Side-chain replacements in a minibinder against a Crp/Fnr regulator

The target is a Crp/Fnr family transcriptional regulator from Phaeodactylibacter, possibly just one domain of it. Its site is a largely helical surface with adjoining strands, mixing nonpolar, polar and charged side chains.

Target sequence: MVSADKSAWVRRCLKALPAELQEHLLREGRLAELPAGATLLQVGQYVRAVPVVLSGRVKVYLTMDDRRLLLYYIRPEESCVMSFSAVLEGKPSQIVAEAEEDTALLLISSDDIPQLLRDYPVLNLLFFRQYQQRYAGLVDNIGQVLFHRLDERLLSYLQERCRLTGHRIVEVTHRELAEDLGTVREVITRTLKKLEAEGLVRSLGDGALEVC

Starting minibinder, 93 residues: DRDFLYDLLNDPAFEDDDSKSPFAGFIRNQYVYLFLNKGNREKFKKIQERVEERLKKASPDEQIEVFKVKFRILFALFEFLFRLVFGDDDRRQ

This is the structural model for those sequences.
Amino acid sequence: MVSADKSAWVRRCLKALPAELQEHLLREGRLAELPAGATLLQVGQYVRAVPVVLSGRVKVYLTMDDRRLLLYYIRPEESCVMSFSAVLEGKPSQIVAEAEEDTALLLISSDDIPQLLRDYPVLNLLFFRQYQQRYAGLVDNIGQVLFHRLDERLLSYLQERCRLTGHRIVEVTHRELAEDLGTVREVITRTLKKLEAEGLVRSLGDGALEVC
Amino acid sequence: DRDFLYDLLNDPAFEDDDSKSPFAGFIRNQYVYLFLNKGNREKFKKIQERVEERLKKASPDEQIEVFKVKFRILFALFEFLFRLVFGDDDRRQ
């Protein structure tokens, strides 16, 4: 049960939900705080509580073959769709969740989830809409990877900078390119060498590239 | 798997047990390309609106079963993205 001195704050965090659902969550939920970097859920762990983020942010990622991929963030007023799925199917978590910053959560016991969905049908529609958001973001990410290969994205990025400035010379470091394109510096360096070998870009040194 | 995923996105008949799908390299180039097209995104939005209307009429237990199907599809697509970003070992060589 959320303590009386926290109730007003938690209600404000949940204001988008129907009032009767807010009161249920205040009564049956438990407030928790996680420092930045704390792990909320690991792969193979059975989900004992489904989180609703009240403040802060949780990142969700998939790990396989000693690699990890960020899937999405859970923002205030959102819950974890993959934790929710694991509870509904009675399976261990397939994802890792950890706090990106100091995060406050309202934890809903997994034992309560099936009945909560039956008692509050609006919650099904809210989770369906969260599914749509995750799907749309995922489709966009797949498109960036499939149809805009890094060399194409890098060249496009440089050409747009040229168009915006009116100059063929772009002042940018490999570190900045890596950050802007969502990769690492070593990959940028190899990709620029490929573009240079193709005659599309020329390194001028000192953090400058000429687009040919 | 291509035909299955495409039918799910273009038709309201979606609570089929065949909705769970491991993606193969063939389907990722065809279905994902179709869905990333702007016109296909509008079609997907219309399919989701029809699903939402069906969910409003369904019992809570039916709604839960629909969610299980949709979450399996979402996870399969997350795995597909993972393989696109990191590749299979054979493809990276």

All structures and outcomes here come from computation, not laboratory measurement. Each candidate is made from, and compared with, the best design so far, called the template. Replacements are always in the binder.

1. I64 touches target L88 and L117, while F78 meets target L71, Y72 and L138. Does the I64G/F78L candidate hold the target more tightly? Seemingly not; its predicted grip loosens. No reliable pose emerges. Glycine may cost both nonpolar contact and helix stability, but the two replacements are not separated.

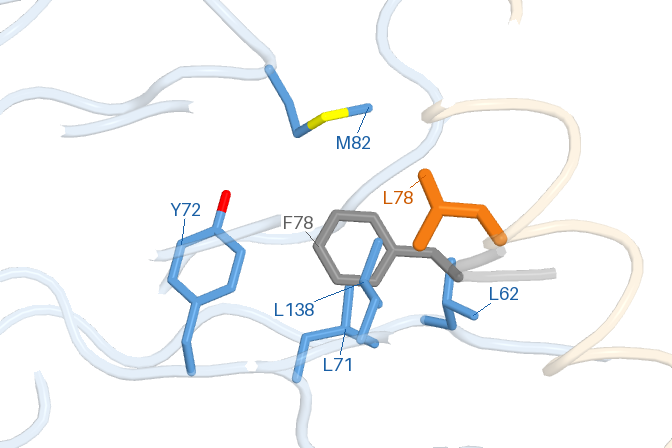
F78L near target L71, Y72 and L138, with the old side chain gray, the new one orange and target residues blue. Throughout, dashed lines are the polar contacts of just the one model drawn; the text follows the consensus of the predictions, so the two can differ.

2. Q48 lies against target F128 and Q132, and L77 against target Y135 and L138. Could Q48D with L77N cost the binder some grip? No, the modelled grip stays about as before. D48 hydrogen-bonds to target Q132 and N77 still reaches target L138, so the new bond may offset lost nonpolar contact. The template is unchanged.

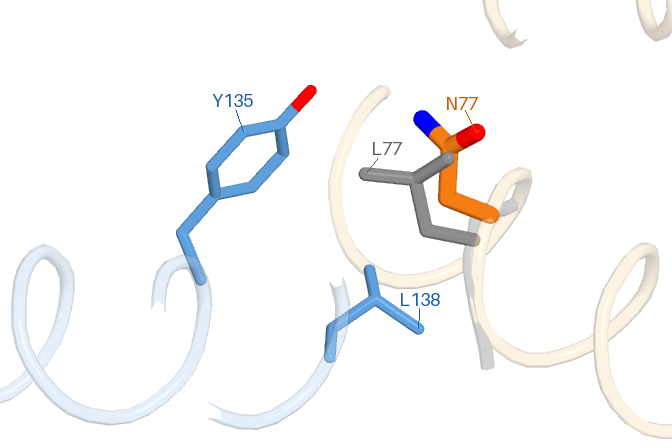
L77N beside target Y135 and L138.

3. D61 forms a salt bridge with target R118, and I64 rests on target L88 and L117. Can D61V with I64N be regarded as beneficial for engagement? No, the pair is predicted to be detrimental. The binder cannot be placed with confidence; losing the charge pair, the nonpolar contact or both could be responsible.

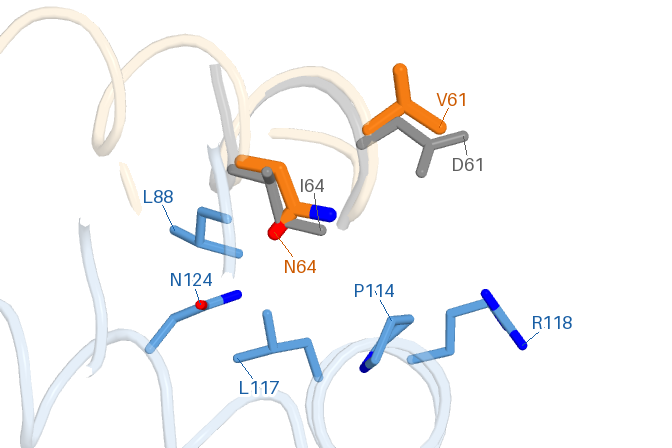
I64N and D61V near target L88, L117 and R118.

4. Q63 hydrogen-bonds to target N124, whereas E79 only grazes target L62 and M64. Does the Q63T/E79D candidate hold on more tightly? Apparently not; its computed grip loosens. The pose is uncertain, though threonine may be too short to keep the hydrogen bond.

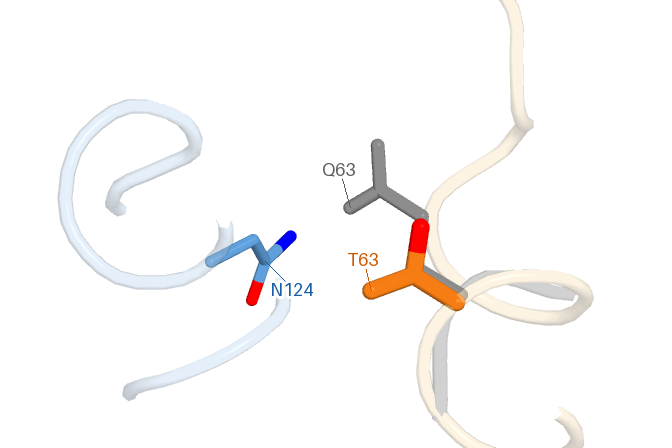
Q63T beside target N124.

5. L74 contacts target Y131, R134 and Y135; F75 contacts target L62, M82 and Q94; and V85 contacts target L69 and V145. Could L74I, F75L and V85A together cost some grip? Yes, the predicted grip loosens. There is no dependable pose to inspect, but reshaping or shrinking three side chains on one helix plausibly spoils its fit.

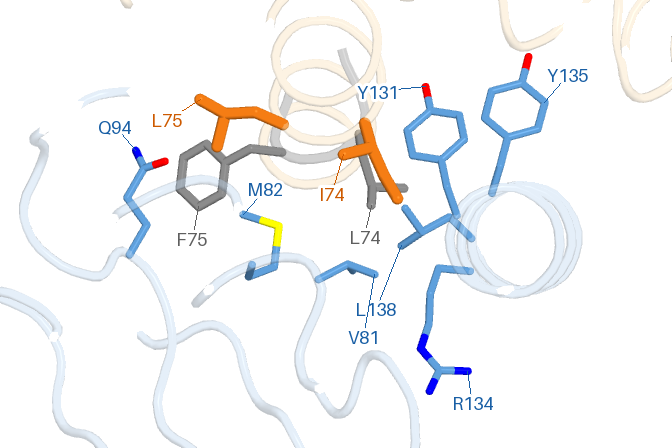
L74I and F75L near target M82, Q94, Y131 and Y135.

6. R41 forms a salt bridge with target D140, Q48 touches target F128 and Q132, and L77 touches target Y135 and L138. Can R41V, Q48L and L77V be counted as beneficial? No, together they are modelled as detrimental. The binder's placement is unresolved. The missing charge and valine's modest taste for helices are possible causes.

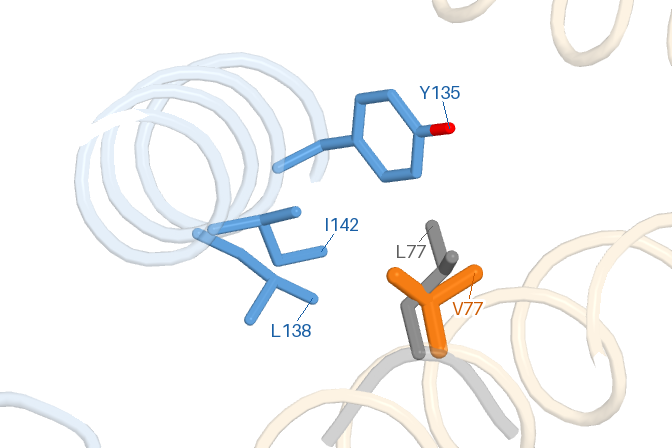
L77V near target Y135, L138 and I142.

7. L36 meets target V139, G143 and F147, while V85 meets target L69 and V145. Does the L36V/V85I candidate hold the target more tightly? Seemingly not; its predicted grip stays similar. V36 has no lasting contact, while I85 adds target G182, so loss and gain may cancel. The template stays.

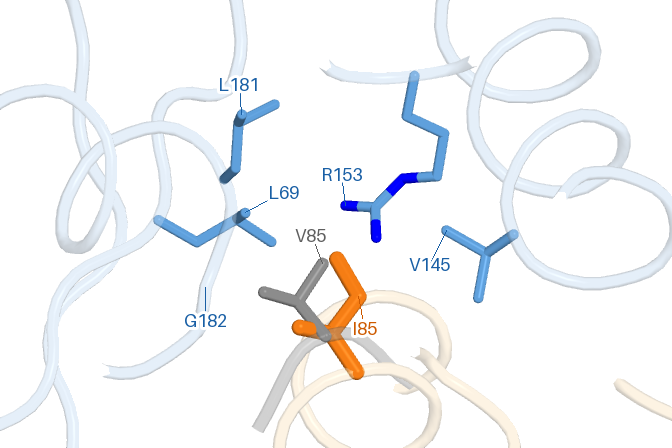
V85I near target L69, V145 and G182.

8. K70 lies against target F128 and Y131, and L81 against target L69, L138, N141, I142 and V145. Could K70Q with L81Y cost the binder some grip? No, the computed grip tightens, and this becomes the template. Q70 keeps the same partners and Y81 keeps all but V145, while binder Y31 and L34 gain contact with target Y135. Neutral glutamine may suit its aromatic neighbours, and tyrosine a nonpolar patch with a polar edge, but neither earns the credit alone.

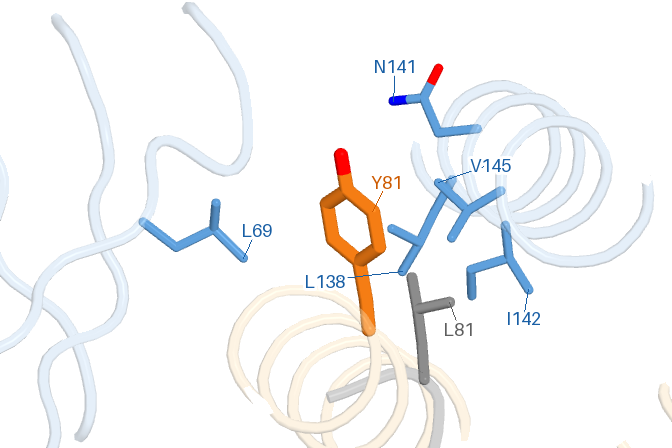
L81Y among target L69, L138, N141 and I142.

9. Y81 sits among target L69, L138, N141 and I142; D90, in a loop, has no regular partner. Can Y81E with D90K be regarded as beneficial? No, the expected effect on engagement is detrimental. E81 hydrogen-bonds to target N141, and K90 remains unengaged. One bond may not repay the cost of placing a charge among nonpolar residues.

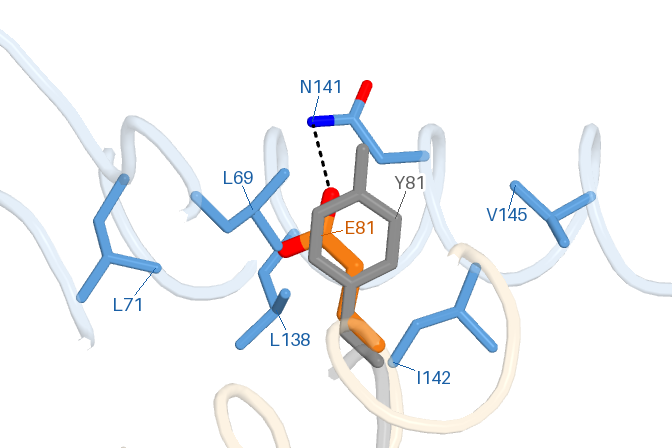
Y81E among target L69, L138, N141 and I142.

10. F75 touches target L62, M82 and Q94, and F86 leans on target R67, with a backbone hydrogen bond. Does the F75L/F86L candidate hold on more tightly? Seemingly not; its modelled grip loosens. L75 loses target L62, and L86 touches target M64 and R67 without the bond. The rings may fill this region better, despite new contacts elsewhere.

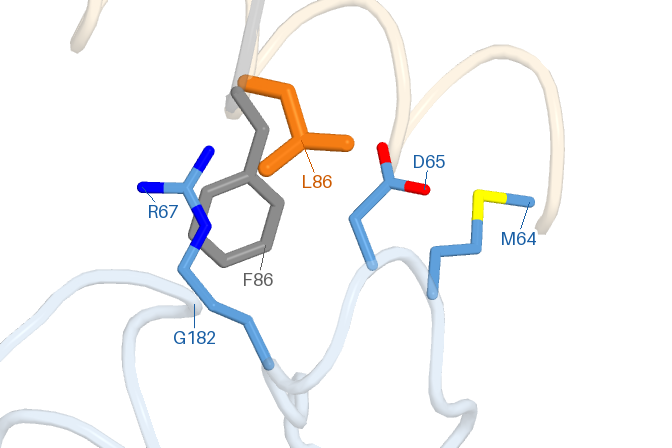
F86L near target M64 and R67, with the old binder laid onto the new pose.

11. Q48 touches target Q132, and F78 reaches target L71, Y72, M82 and L138. Could Q48D with F78V cost some grip? No, the predicted grip stays much as before. D48 again hydrogen-bonds to target Q132, while V78 retains only target L71. Either the ring is dispensable or the new bond compensates. Neither replacement is kept.

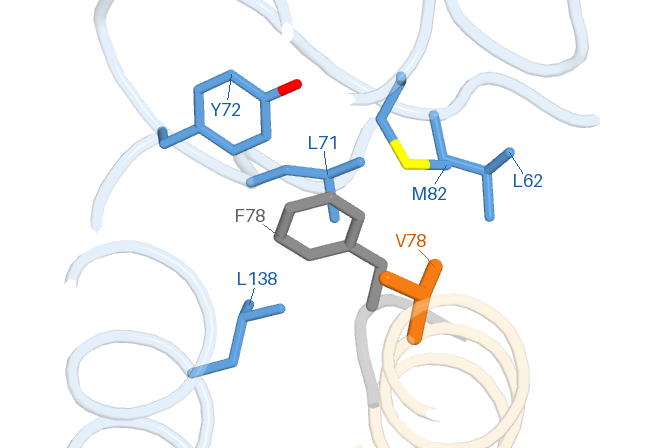
F78V near target L71, Y72, M82 and L138.

12. Y31 contacts target Q132 and Y135, with a backbone hydrogen bond to the latter, and Q48 also touches target Q132. Can Y31M with Q48F be considered beneficial? No, the pair is computed to be about neutral. M31 keeps the backbone bond, and F48 spreads across target F128, Y131, Q132 and Y135. The contacts do not explain why this brings no gain, and the template stands.

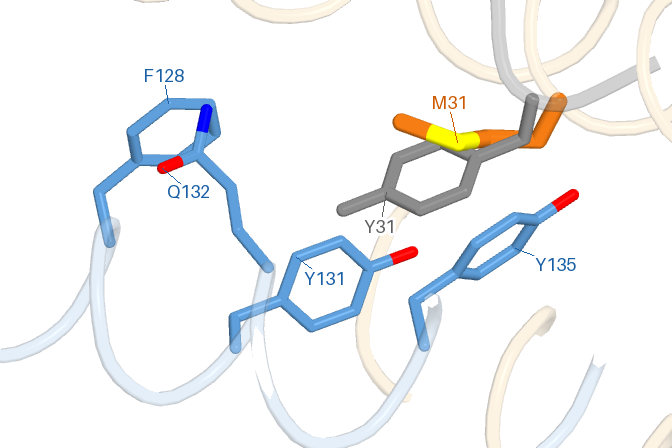
Y31M near target Y131, Q132 and Y135.

13. L55 touches target F128, and P60 touches target R118. Does the L55F/P60F candidate hold the target more tightly? Seemingly yes; the predicted gain is large, and it becomes the template. F55 adds target N124 and L125, and F60 adds target L117, although binder D61 loses its salt bridge to target R118. The rings probably cover more nonpolar surface, though their separate shares are unknown.

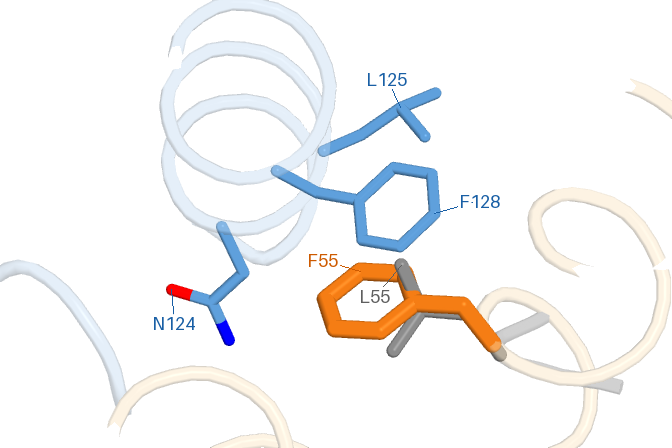
L55F near target N124, L125 and F128, with the old binder laid onto the new pose.

14. D1 brushes target L146, F78 meets target L71, Y72, M82 and L138, and F80 meets target I142. Could D1S, F78L and F80Y cost the binder some grip? No, the modelled grip tightens, and all three enter the template. S1 has no stable contact, L78 keeps all its partners but Y72, and Y80 stays on target I142, now joined by binder F35. A subtle resettling of the interface may explain the gain.

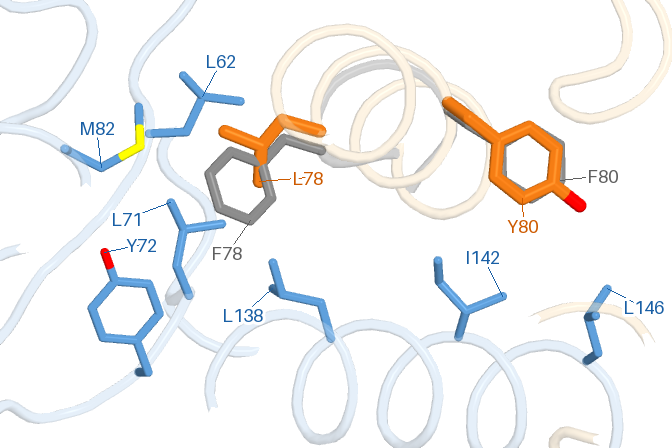
F78L and F80Y near target L71, M82, L138 and I142.

15. I27 makes no consistent target contact, while L74 touches target M82 and Y131, with a backbone hydrogen bond to the latter. Can I27V with L74F be regarded as beneficial? No, the pair is predicted to be detrimental. F74 trades target Y131 for R134, Y135 and L138, and binder L78 loses target M82. The ring may be too bulky here, though I27V could also disturb the binder's fold.

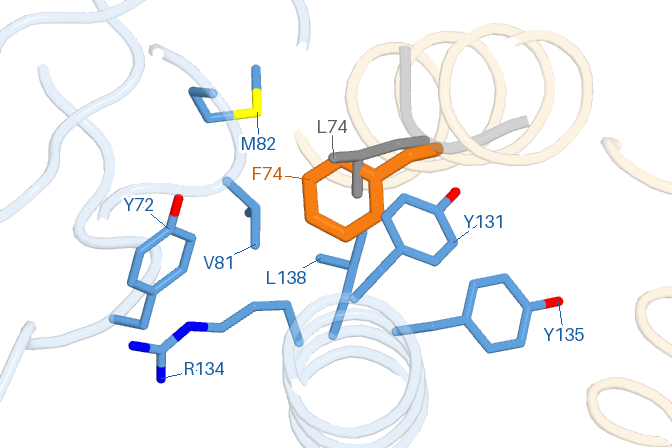
L74F near target M82, Y131, R134 and Y135.

The best design is candidate 14, predicted to be far better than the start, with a confidently modelled interface. It carries D1S, L55F, P60F, K70Q, F78L, F80Y and L81Y.

Final sequence: SRDFLYDLLNDPAFEDDDSKSPFAGFIRNQYVYLFLNKGNREKFKKIQERVEERFKKASFDEQIEVFKVQFRILFALLEYYFRLVFGDDDRRQ

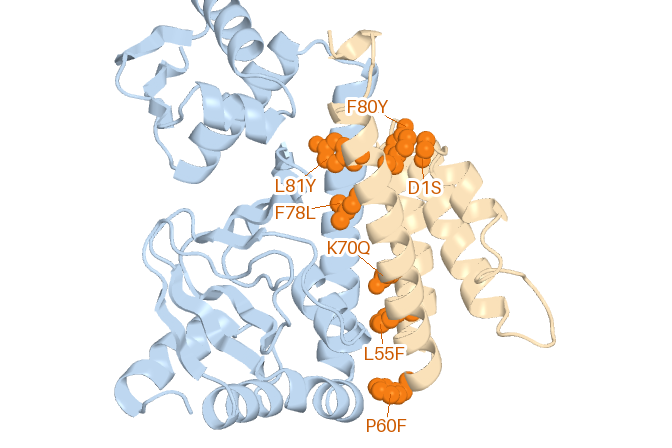
The final complex, with the target pale blue, the binder pale orange and side chains that differ from the start as orange spheres.

The predictions favor a long, mostly nonpolar helical face along this target. At one end, they favor the aromatic pair F55 and F60 over target L117, L125 and F128. In the middle, binder F67 and F71 cover target F84 and L88, while neutral Q70 and aliphatic L74 meet target Y131. At the other end, binder Y81 sits among target L69, L138 and I142, with binder F82 and F86 on the neighbouring strands. Polar links join binder Q63 to target N124 and binder E52 to target R129. Binder positions 48 and 78 appear more forgiving, and leucine serves at 78.

The predictions disfavor candidates with glycine or asparagine at binder position 64, threonine at 63, isoleucine or phenylalanine at 74, leucine at 75 or 86, or a negative charge at 81. Every replacement comes in combination with others, so these preferences for single positions remain inferences.